Engineer: How does a nanobody grip a surface that mixes acidic side chains with tyrosines and a few arginines, spread over strands and loops? The target is a SnoaL-like protein from Edaphobacter.

Target sequence: MLTNLLIIPTVKAAVEALQNVDRDAWNRLFTPKAVLYDDGSPRDLKRFTQESFGRERFICIDRVANNGFYIEGDFRSDESGTFRAYFNFELNDSGRIVRLDIGKVEDVA

Starting nanobody: QVQLVESGGGLVQAGGSLRLSCAASGRIVSILVFGWFRQAPGKERESVAAISRSGGSTHYADSVKGRFTISRDNSKNTVYLQMNSLKPEDTAVYYCAAGFTGKALLRGGLGYWGQGTQVTVSS

Backbone model:
């Protein structure tokens, strides 16, 4: 199962929303002022959702770290093909996402 | 999520050596790329060296290649910068930083700059 390693409810819900192209479920998981960083560069979260949903998805998630808040796996983009991606989630006390870091994983400096 | 503490700076004569250490703590240390940056008075902070998550890939600024070596010991959560053949131009405050990728590190991802550790190379 794609999400069988995901133990944090909000993280699992976010991945499920992405995979099912459920923008409303995804949006409800974030605080209004949540921020997104793409390889360390600020990126507009609404634009990410517009550009990625239905066009990008995880193929597998096979590494989980940071007590469940960091996930890594093979990710497929309709435009860019398959690559190794990470998502790292920061949640507030109510379990909503305040910051998401994403990007392409390579073992290069 | 990650705490970084630099040490090992000091005063050294030109041609000498110093070894800087960066003690890292946090549950995500094994998934991070680490780097050393430096800032001399009146200059912008510059990247000095970086090392990948596994330690299998490194990068160096041209000005330090052949003289500086970055390494990491994941069992001790520590990153090192061995600085040999030091020159007065290497005088700076040295900062350790981390990011999820090399690009994120260079863009100020998870990295910070606090006090750092002073390296002073005298003629």
């Amino acid at each position: 199962m794609l999400t069988n390693l995901l133990i944090i409810p909000t993280v699992k819900a976010a991945v499920e929303a992405l995979q099912n192209v459920d923008r409303d479920a995804w949006n409800r998981l974030f605080t209004p002022k949540a921020v997104l960083y793409d390889d360390g560069s600020p990126r507009d979260l609404k634009r990410f959702t517009q550009e990625s949903f239905g066009r990008e998805r995880f193929i597998c998630i096979d590494r989980v770290a940071n007590n469940g808040f960091y996930i890594e796996g093979d990710f497929r983009s309709d435009e860019s093909g398959t690559f190794r991606a990470y998502f790292n989630f920061e949640l507030n006390d109510s379990g909503r996402i305040v910051r998401l870091d994403i990007g392409k994983v390579e073992d290069v400096a | 999520q990650v705490q970084l503490v630099e040490s090992g700076g000091g005063l050294v004569q030109a041609g000498g050596s110093l070894r800087l250490s960066c003690a890292a703590s946090g549950r995500i240390v094994s998934i991070l790329v680490f780097g050393w940056f430096r800032q001399a008075p009146g200059k912008e902070r510059e990247s000095v060296a970086a090392i990948s998550r596994s330690g299998g890939s490194t990068h160096y600024a041209d000005s330090v290649k052949g003289r500086f070596t970055i390494s990491r010991d994941n069992s001790k959560n520590t990153v090192y910068l061995q600085m040999n053949s030091l020159k007065p131009e290497d005088t700076a405050v040295y900062y350790c930083a981390a990011g999820f990728t090399g690009k994120a590190l260079l863009r100020g991802g998870l990295g910070y700059w606090g006090q750092g550790t002073q390296v002073t190379v005298s003629s």

Analyst: It has to cover the rings without leaving nearby charges unpartnered. All structures and outcomes here are computed, and experiments might disagree. Numbering is sequential along each chain, not an antibody scheme. The reference is the best design so far.

Engineer: Would the S52D variant, in CDR2, be preferred over the reference?

Analyst: No, the reference is predicted to bind far better. Binder Ser52 hydrogen-bonds to target Asp107 and rests against it and Val108. Aspartate puts like charges together, probably causing repulsion, and binder Arg53 and Ser54 lose their backbone bonds to Asp107.

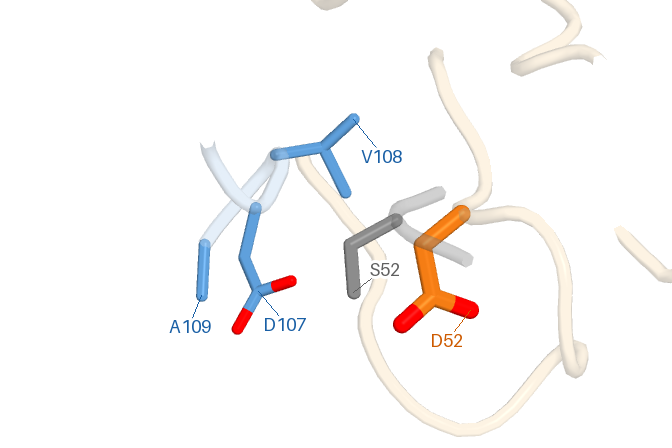
S52D beside target Asp107, Val108 and Ala109, with the old side chain gray, the new one orange and target residues blue. These views use one predicted model apiece and draw its polar contacts as dashes; the text follows the consensus of the predictions, so the two can differ.

Engineer: Claim: S52R makes a better binder. Agree or disagree?

Analyst: Disagree; predicted binding is far worse, with no reliable placement for arginine. Since both charges fare badly, the position seems to need serine's small, neutral hydroxyl.

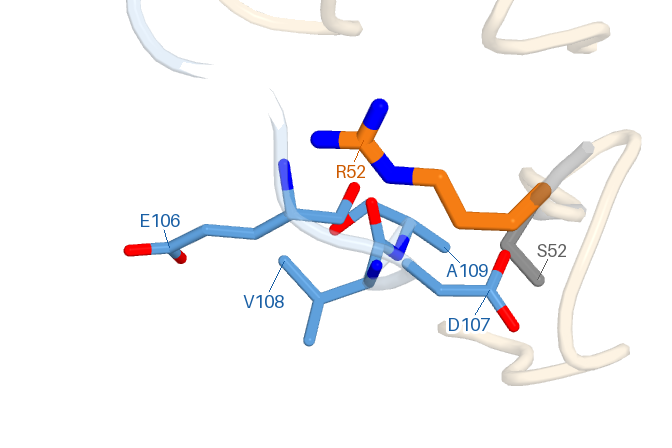
S52R laid onto the earlier design's pose, near target Glu106, Asp107, Val108 and Ala109.

Engineer: Is R107S, in CDR3, deleterious?

Analyst: Yes, strongly so in the model. Binder Arg107 hydrogen-bonds to the target's Asp39 backbone and Ser41, and lies against Gly40. Serine only grazes that loop, apparently lacking the reach, and binder Thr101 loses its bond to Asp39.

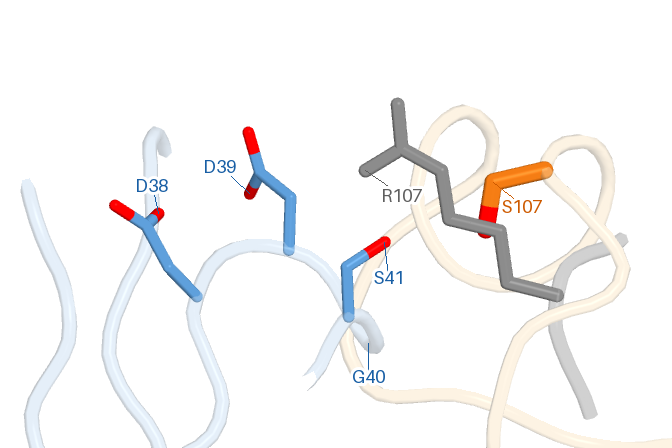
R107S beside the target stretch from Asp38 to Ser41.

Engineer: Would F100L, also in CDR3, be preferred?

Analyst: No, expected binding is far weaker. Binder Phe100 nestles against target Tyr70, Tyr86, Asn88 and Asp101. Leucine's position is uncertain, but it probably cannot replace a broad, flat ring among tyrosines.

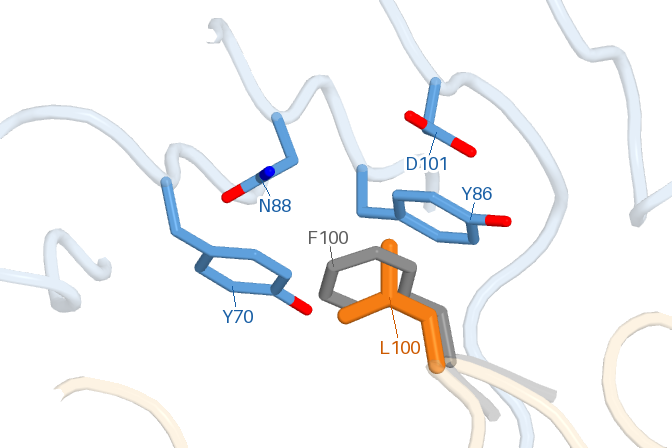
F100L with target Tyr70, Tyr86, Asn88 and Asp101.

Engineer: Suppose I claim that G102N, in CDR3, improves binding.

Analyst: I disagree; the prediction is far worse. Binder Gly102 just brushes target Val108 and Ala109, and asparagine settles into no dependable pose. Room may be limited there.

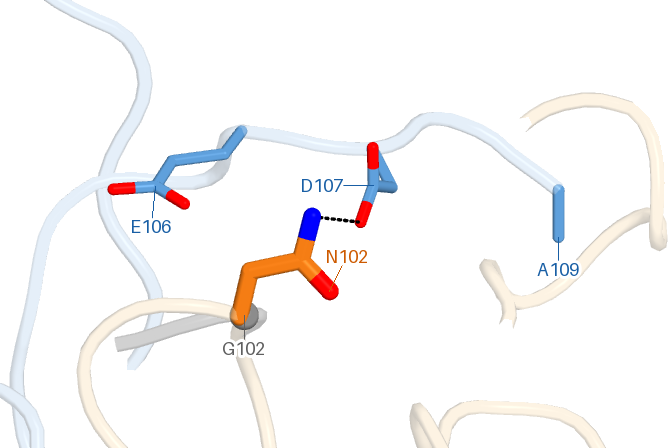
G102N near target Glu106, Asp107 and Ala109.

Engineer: Is R53Q in CDR2, together with G102Y, deleterious?

Analyst: Yes, the predicted loss is large. Binder Arg53, though close to target Arg63, makes a salt bridge with Glu72 and a backbone bond to Asp107. Glutamine keeps neither. Binder Tyr102 meets target Val108, but binder Ser52 lets go of Asp107. Either edit could be responsible.

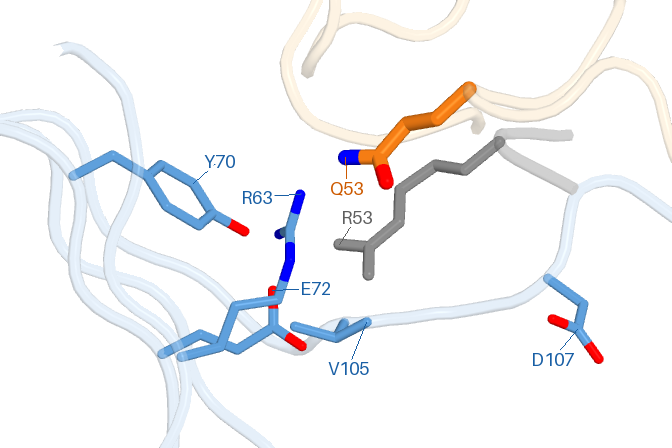
R53Q with target Arg63, Tyr70, Glu72, Val105 and Asp107.

Engineer: Would S57F, in CDR2, beat the reference?

Analyst: No, the reference is computed to bind far better. Binder Ser57 sits against target Val108 and hydrogen-bonds to the Ala109 backbone. Phenylalanine cannot be placed with confidence; it lacks the hydroxyl and may be too bulky.

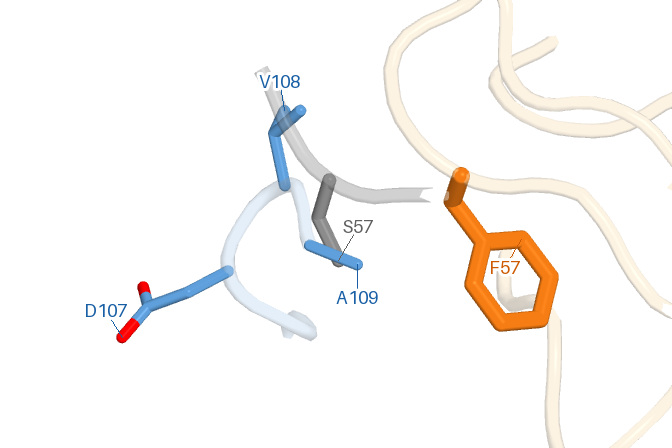
S57F beside target Asp107, Val108 and Ala109.

Engineer: Claim: A104T, in CDR3, binds better. Agreed?

Analyst: No, it is predicted to bind far worse. Binder Ala104 lies against target Asp39, with a hydrogen bond between their backbones. Threonine's pose is unresolved, though its branched side chain might crowd this close approach.

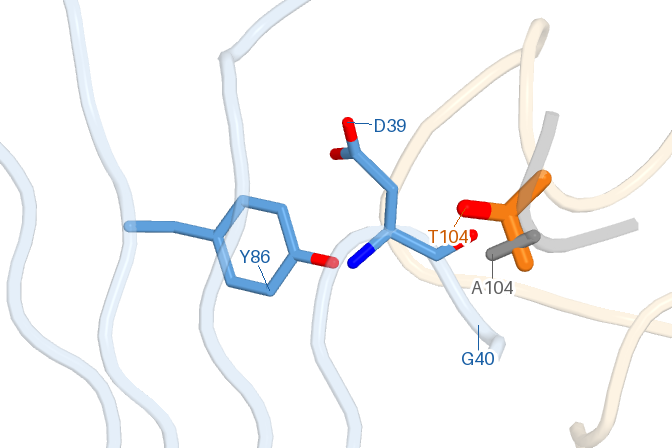
A104T near target Asp39, Gly40 and Tyr86.

Engineer: Does G102S harm binding?

Analyst: No, it is about neutral in the prediction. Binder Ser102 touches target Ala109, as does binder His59, while binder Ala104 loses its hold on Asp39. Gains and losses may cancel. A small side chain seems tolerable, but the reference keeps glycine.

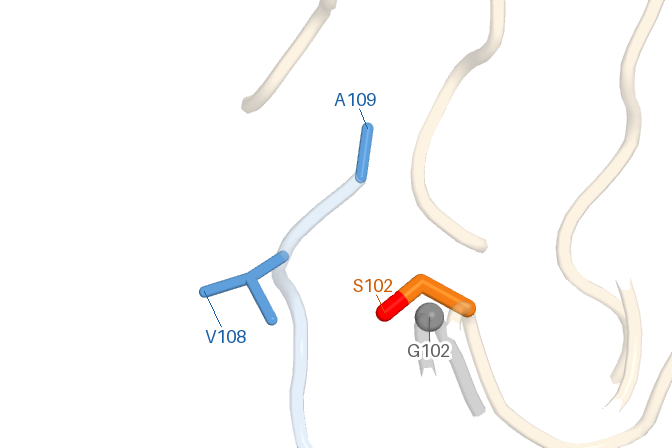
G102S beside target Val108 and Ala109.

Engineer: Would S57E be preferred?

Analyst: No, modelled binding is far weaker, and glutamate finds no trustworthy pose. Like phenylalanine, it is larger than serine and lacks the hydroxyl that suits the target's Ala109 backbone. Nearby target Asp107 might also repel it.

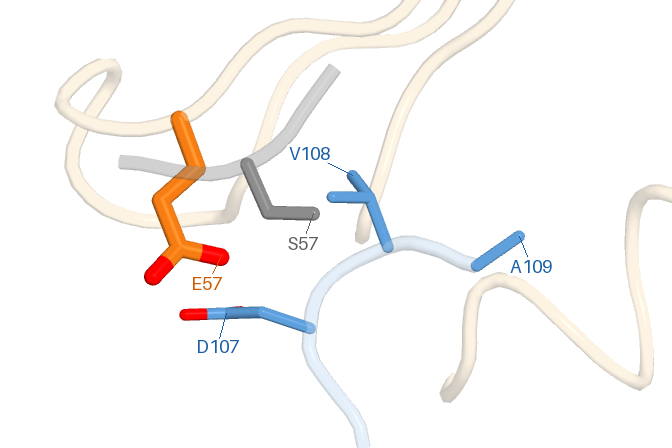
S57E with target Asp107, Val108 and Ala109.

Engineer: Claim: I28S, in CDR1, makes a better binder. Your view?

Analyst: Agreed, it is predicted to bind better. Binder Ile28 only leans on target Asn66. Serine keeps that contact and hydrogen-bonds to both its side chain and backbone, plausibly a better match for a polar loop. Binder Ala104's backbone bond to Asp39 disappears, so that bond looks dispensable. The reference now carries I28S.

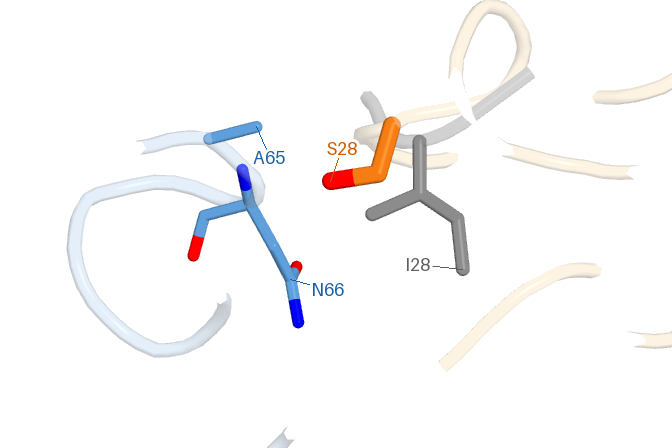
I28S beside target Ala65 and Asn66.

Engineer: Is G56E, in CDR2, deleterious?

Analyst: No, expected binding is about unchanged. Binder Gly56 hardly reaches target Asp107. Glutamate brings a like charge close, but perhaps has enough water around it to soften the repulsion. Glycine stays.

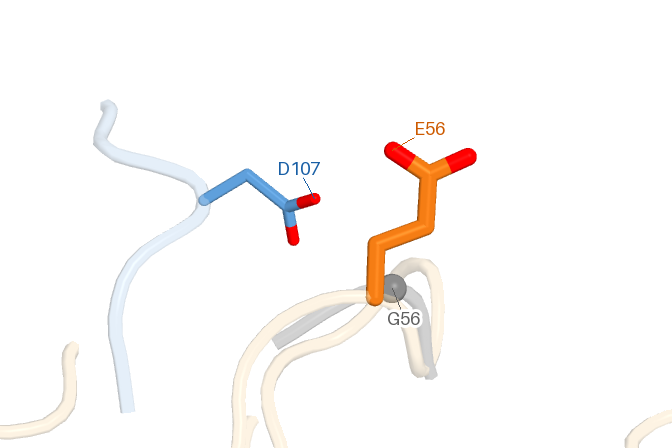
G56E near target Asp107.

Engineer: Would R27Y in CDR1 plus L110S in CDR3 be preferred?

Analyst: Yes, the pair is predicted to bind better. Binder Arg27 lies against target Asn67, whereas tyrosine meets Asn66. Binder Leu110 only skims target Arg99; serine fits against Tyr37 and Gly40, hydrogen-bonds to the Gly40 backbone, and bonds to Arg99 through its own backbone. Hydrogen bonds also appear from binder Ser30 to target Arg63 and from binder Tyr112 to target Glu90. This wider polar network may explain the gain, though neither edit can be credited alone. Both join the reference.

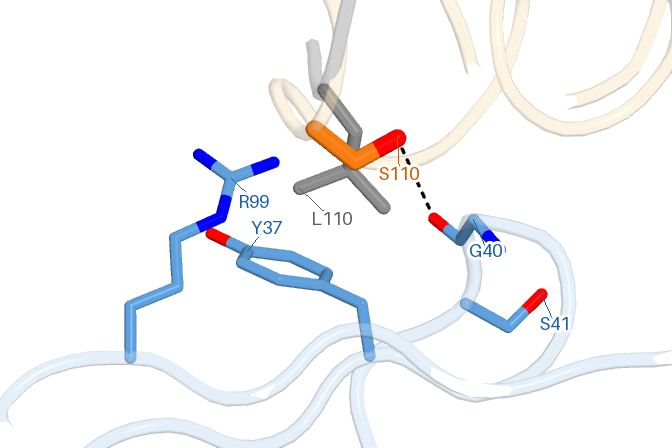
L110S with target Tyr37, Gly40, Ser41 and Arg99.

Engineer: Claim: F100G improves on that reference. Agree or disagree?

Analyst: Disagree; computed binding is far worse. Glycine offers no side chain to target Tyr70, Tyr86, Asn88 and Asp101, and its placement is doubtful. Together with the leucine result, this suggests that the ring matters.

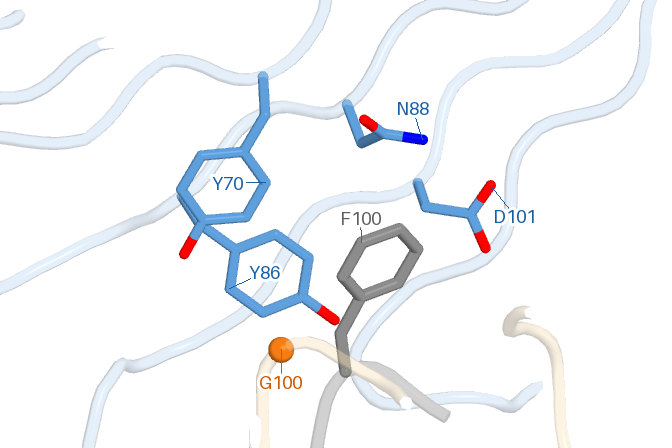
F100G with target Tyr70, Tyr86, Asn88 and Asp101.

Engineer: Is L32Y, in CDR1, deleterious?

Analyst: No, the model finds it advantageous. Neither leucine nor tyrosine makes lasting contact with the target, so the contacts do not explain it. L32Y is carried forward.

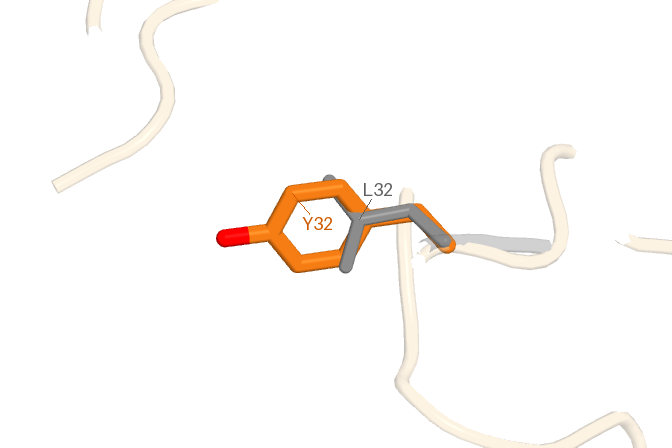
L32Y, with no target residue close enough to be drawn.

Engineer: Would R53M combined with G102L be preferred?

Analyst: No, the reference is expected to bind far better. Methionine gives up binder Arg53's salt bridge to target Glu72 and its bonds to Tyr70 and Asp107. Binder Leu102 gains a backbone bond to target Glu106, but binder Ser52 again releases Asp107. Lost charge and added bulk are both plausible causes, and these variants cannot separate them.

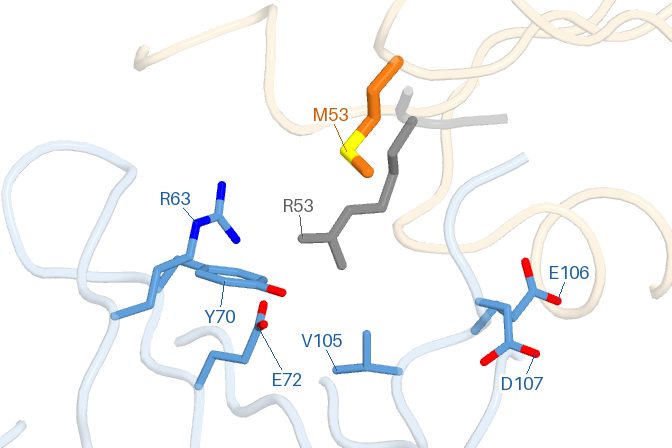
R53M with target Arg63, Tyr70, Glu72, Val105, Glu106 and Asp107.

Engineer: Claim: Y112L, in CDR3, makes a better binder. Agree?

Analyst: Disagree; predicted binding is worse. Binder Tyr112 hydrogen-bonds to target Glu90, which leucine's side chain cannot do. Binder Gln1 also leaves Glu90, and binder Ser110 loses its Tyr37 contact and Gly40 bond. The tyrosine probably steadies this edge of the interface.

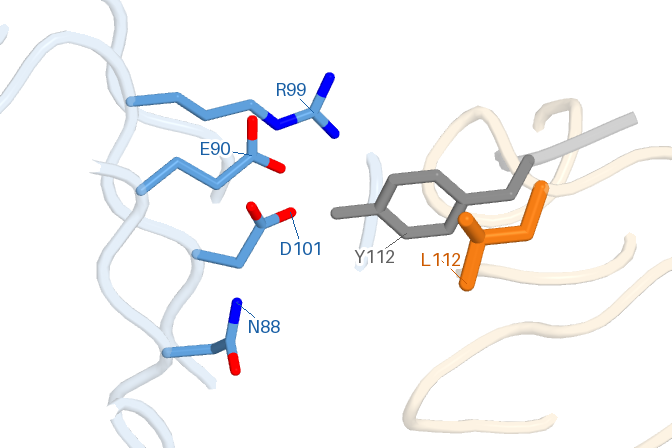
Y112L near target Asn88, Glu90, Arg99 and Asp101.

Engineer: Which design comes out best overall?

Analyst: The one carrying R27Y, I28S, L32Y and L110S. It is predicted to bind far better than the start, with a confidently modelled interface.

Final sequence: QVQLVESGGGLVQAGGSLRLSCAASGYSVSIYVFGWFRQAPGKERESVAAISRSGGSTHYADSVKGRFTISRDNSKNTVYLQMNSLKPEDTAVYYCAAGFTGKALLRGGSGYWGQGTQVTVSS

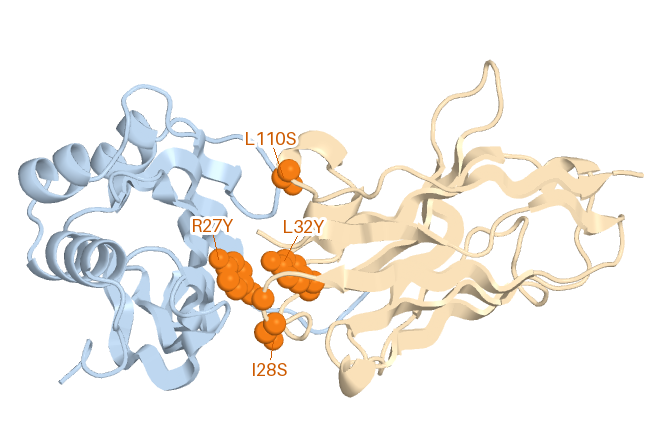
The whole final complex, with the target pale blue, the binder pale orange and side chains that differ from the start as orange spheres.

Engineer: So what does this target want from a binder?

Analyst: The predictions favor an aromatic ring at binder position 100, against target Tyr70 and Tyr86, surrounded by well-matched polar groups. Binder Ser52, Ser54 and Ser57 hold the target loop from Asp107 to Ala109. Binder Arg107 reaches the target's Asp39 loop, and binder Arg53 pairs with target Glu72, although its contribution is never isolated.

At the edges, they favor hydroxyls: binder Ser28 for target Asn66, binder Tyr112 for target Glu90, and binder Ser110 for target Gly40, that serine arriving together with binder Tyr27. Binder Tyr32 helps for reasons the contacts leave open.

They argue against charge or bulk at binder positions 52 and 57, anything larger than serine at 102, threonine at 104, shortening Arg107, and removing the ring of Phe100 or Tyr112.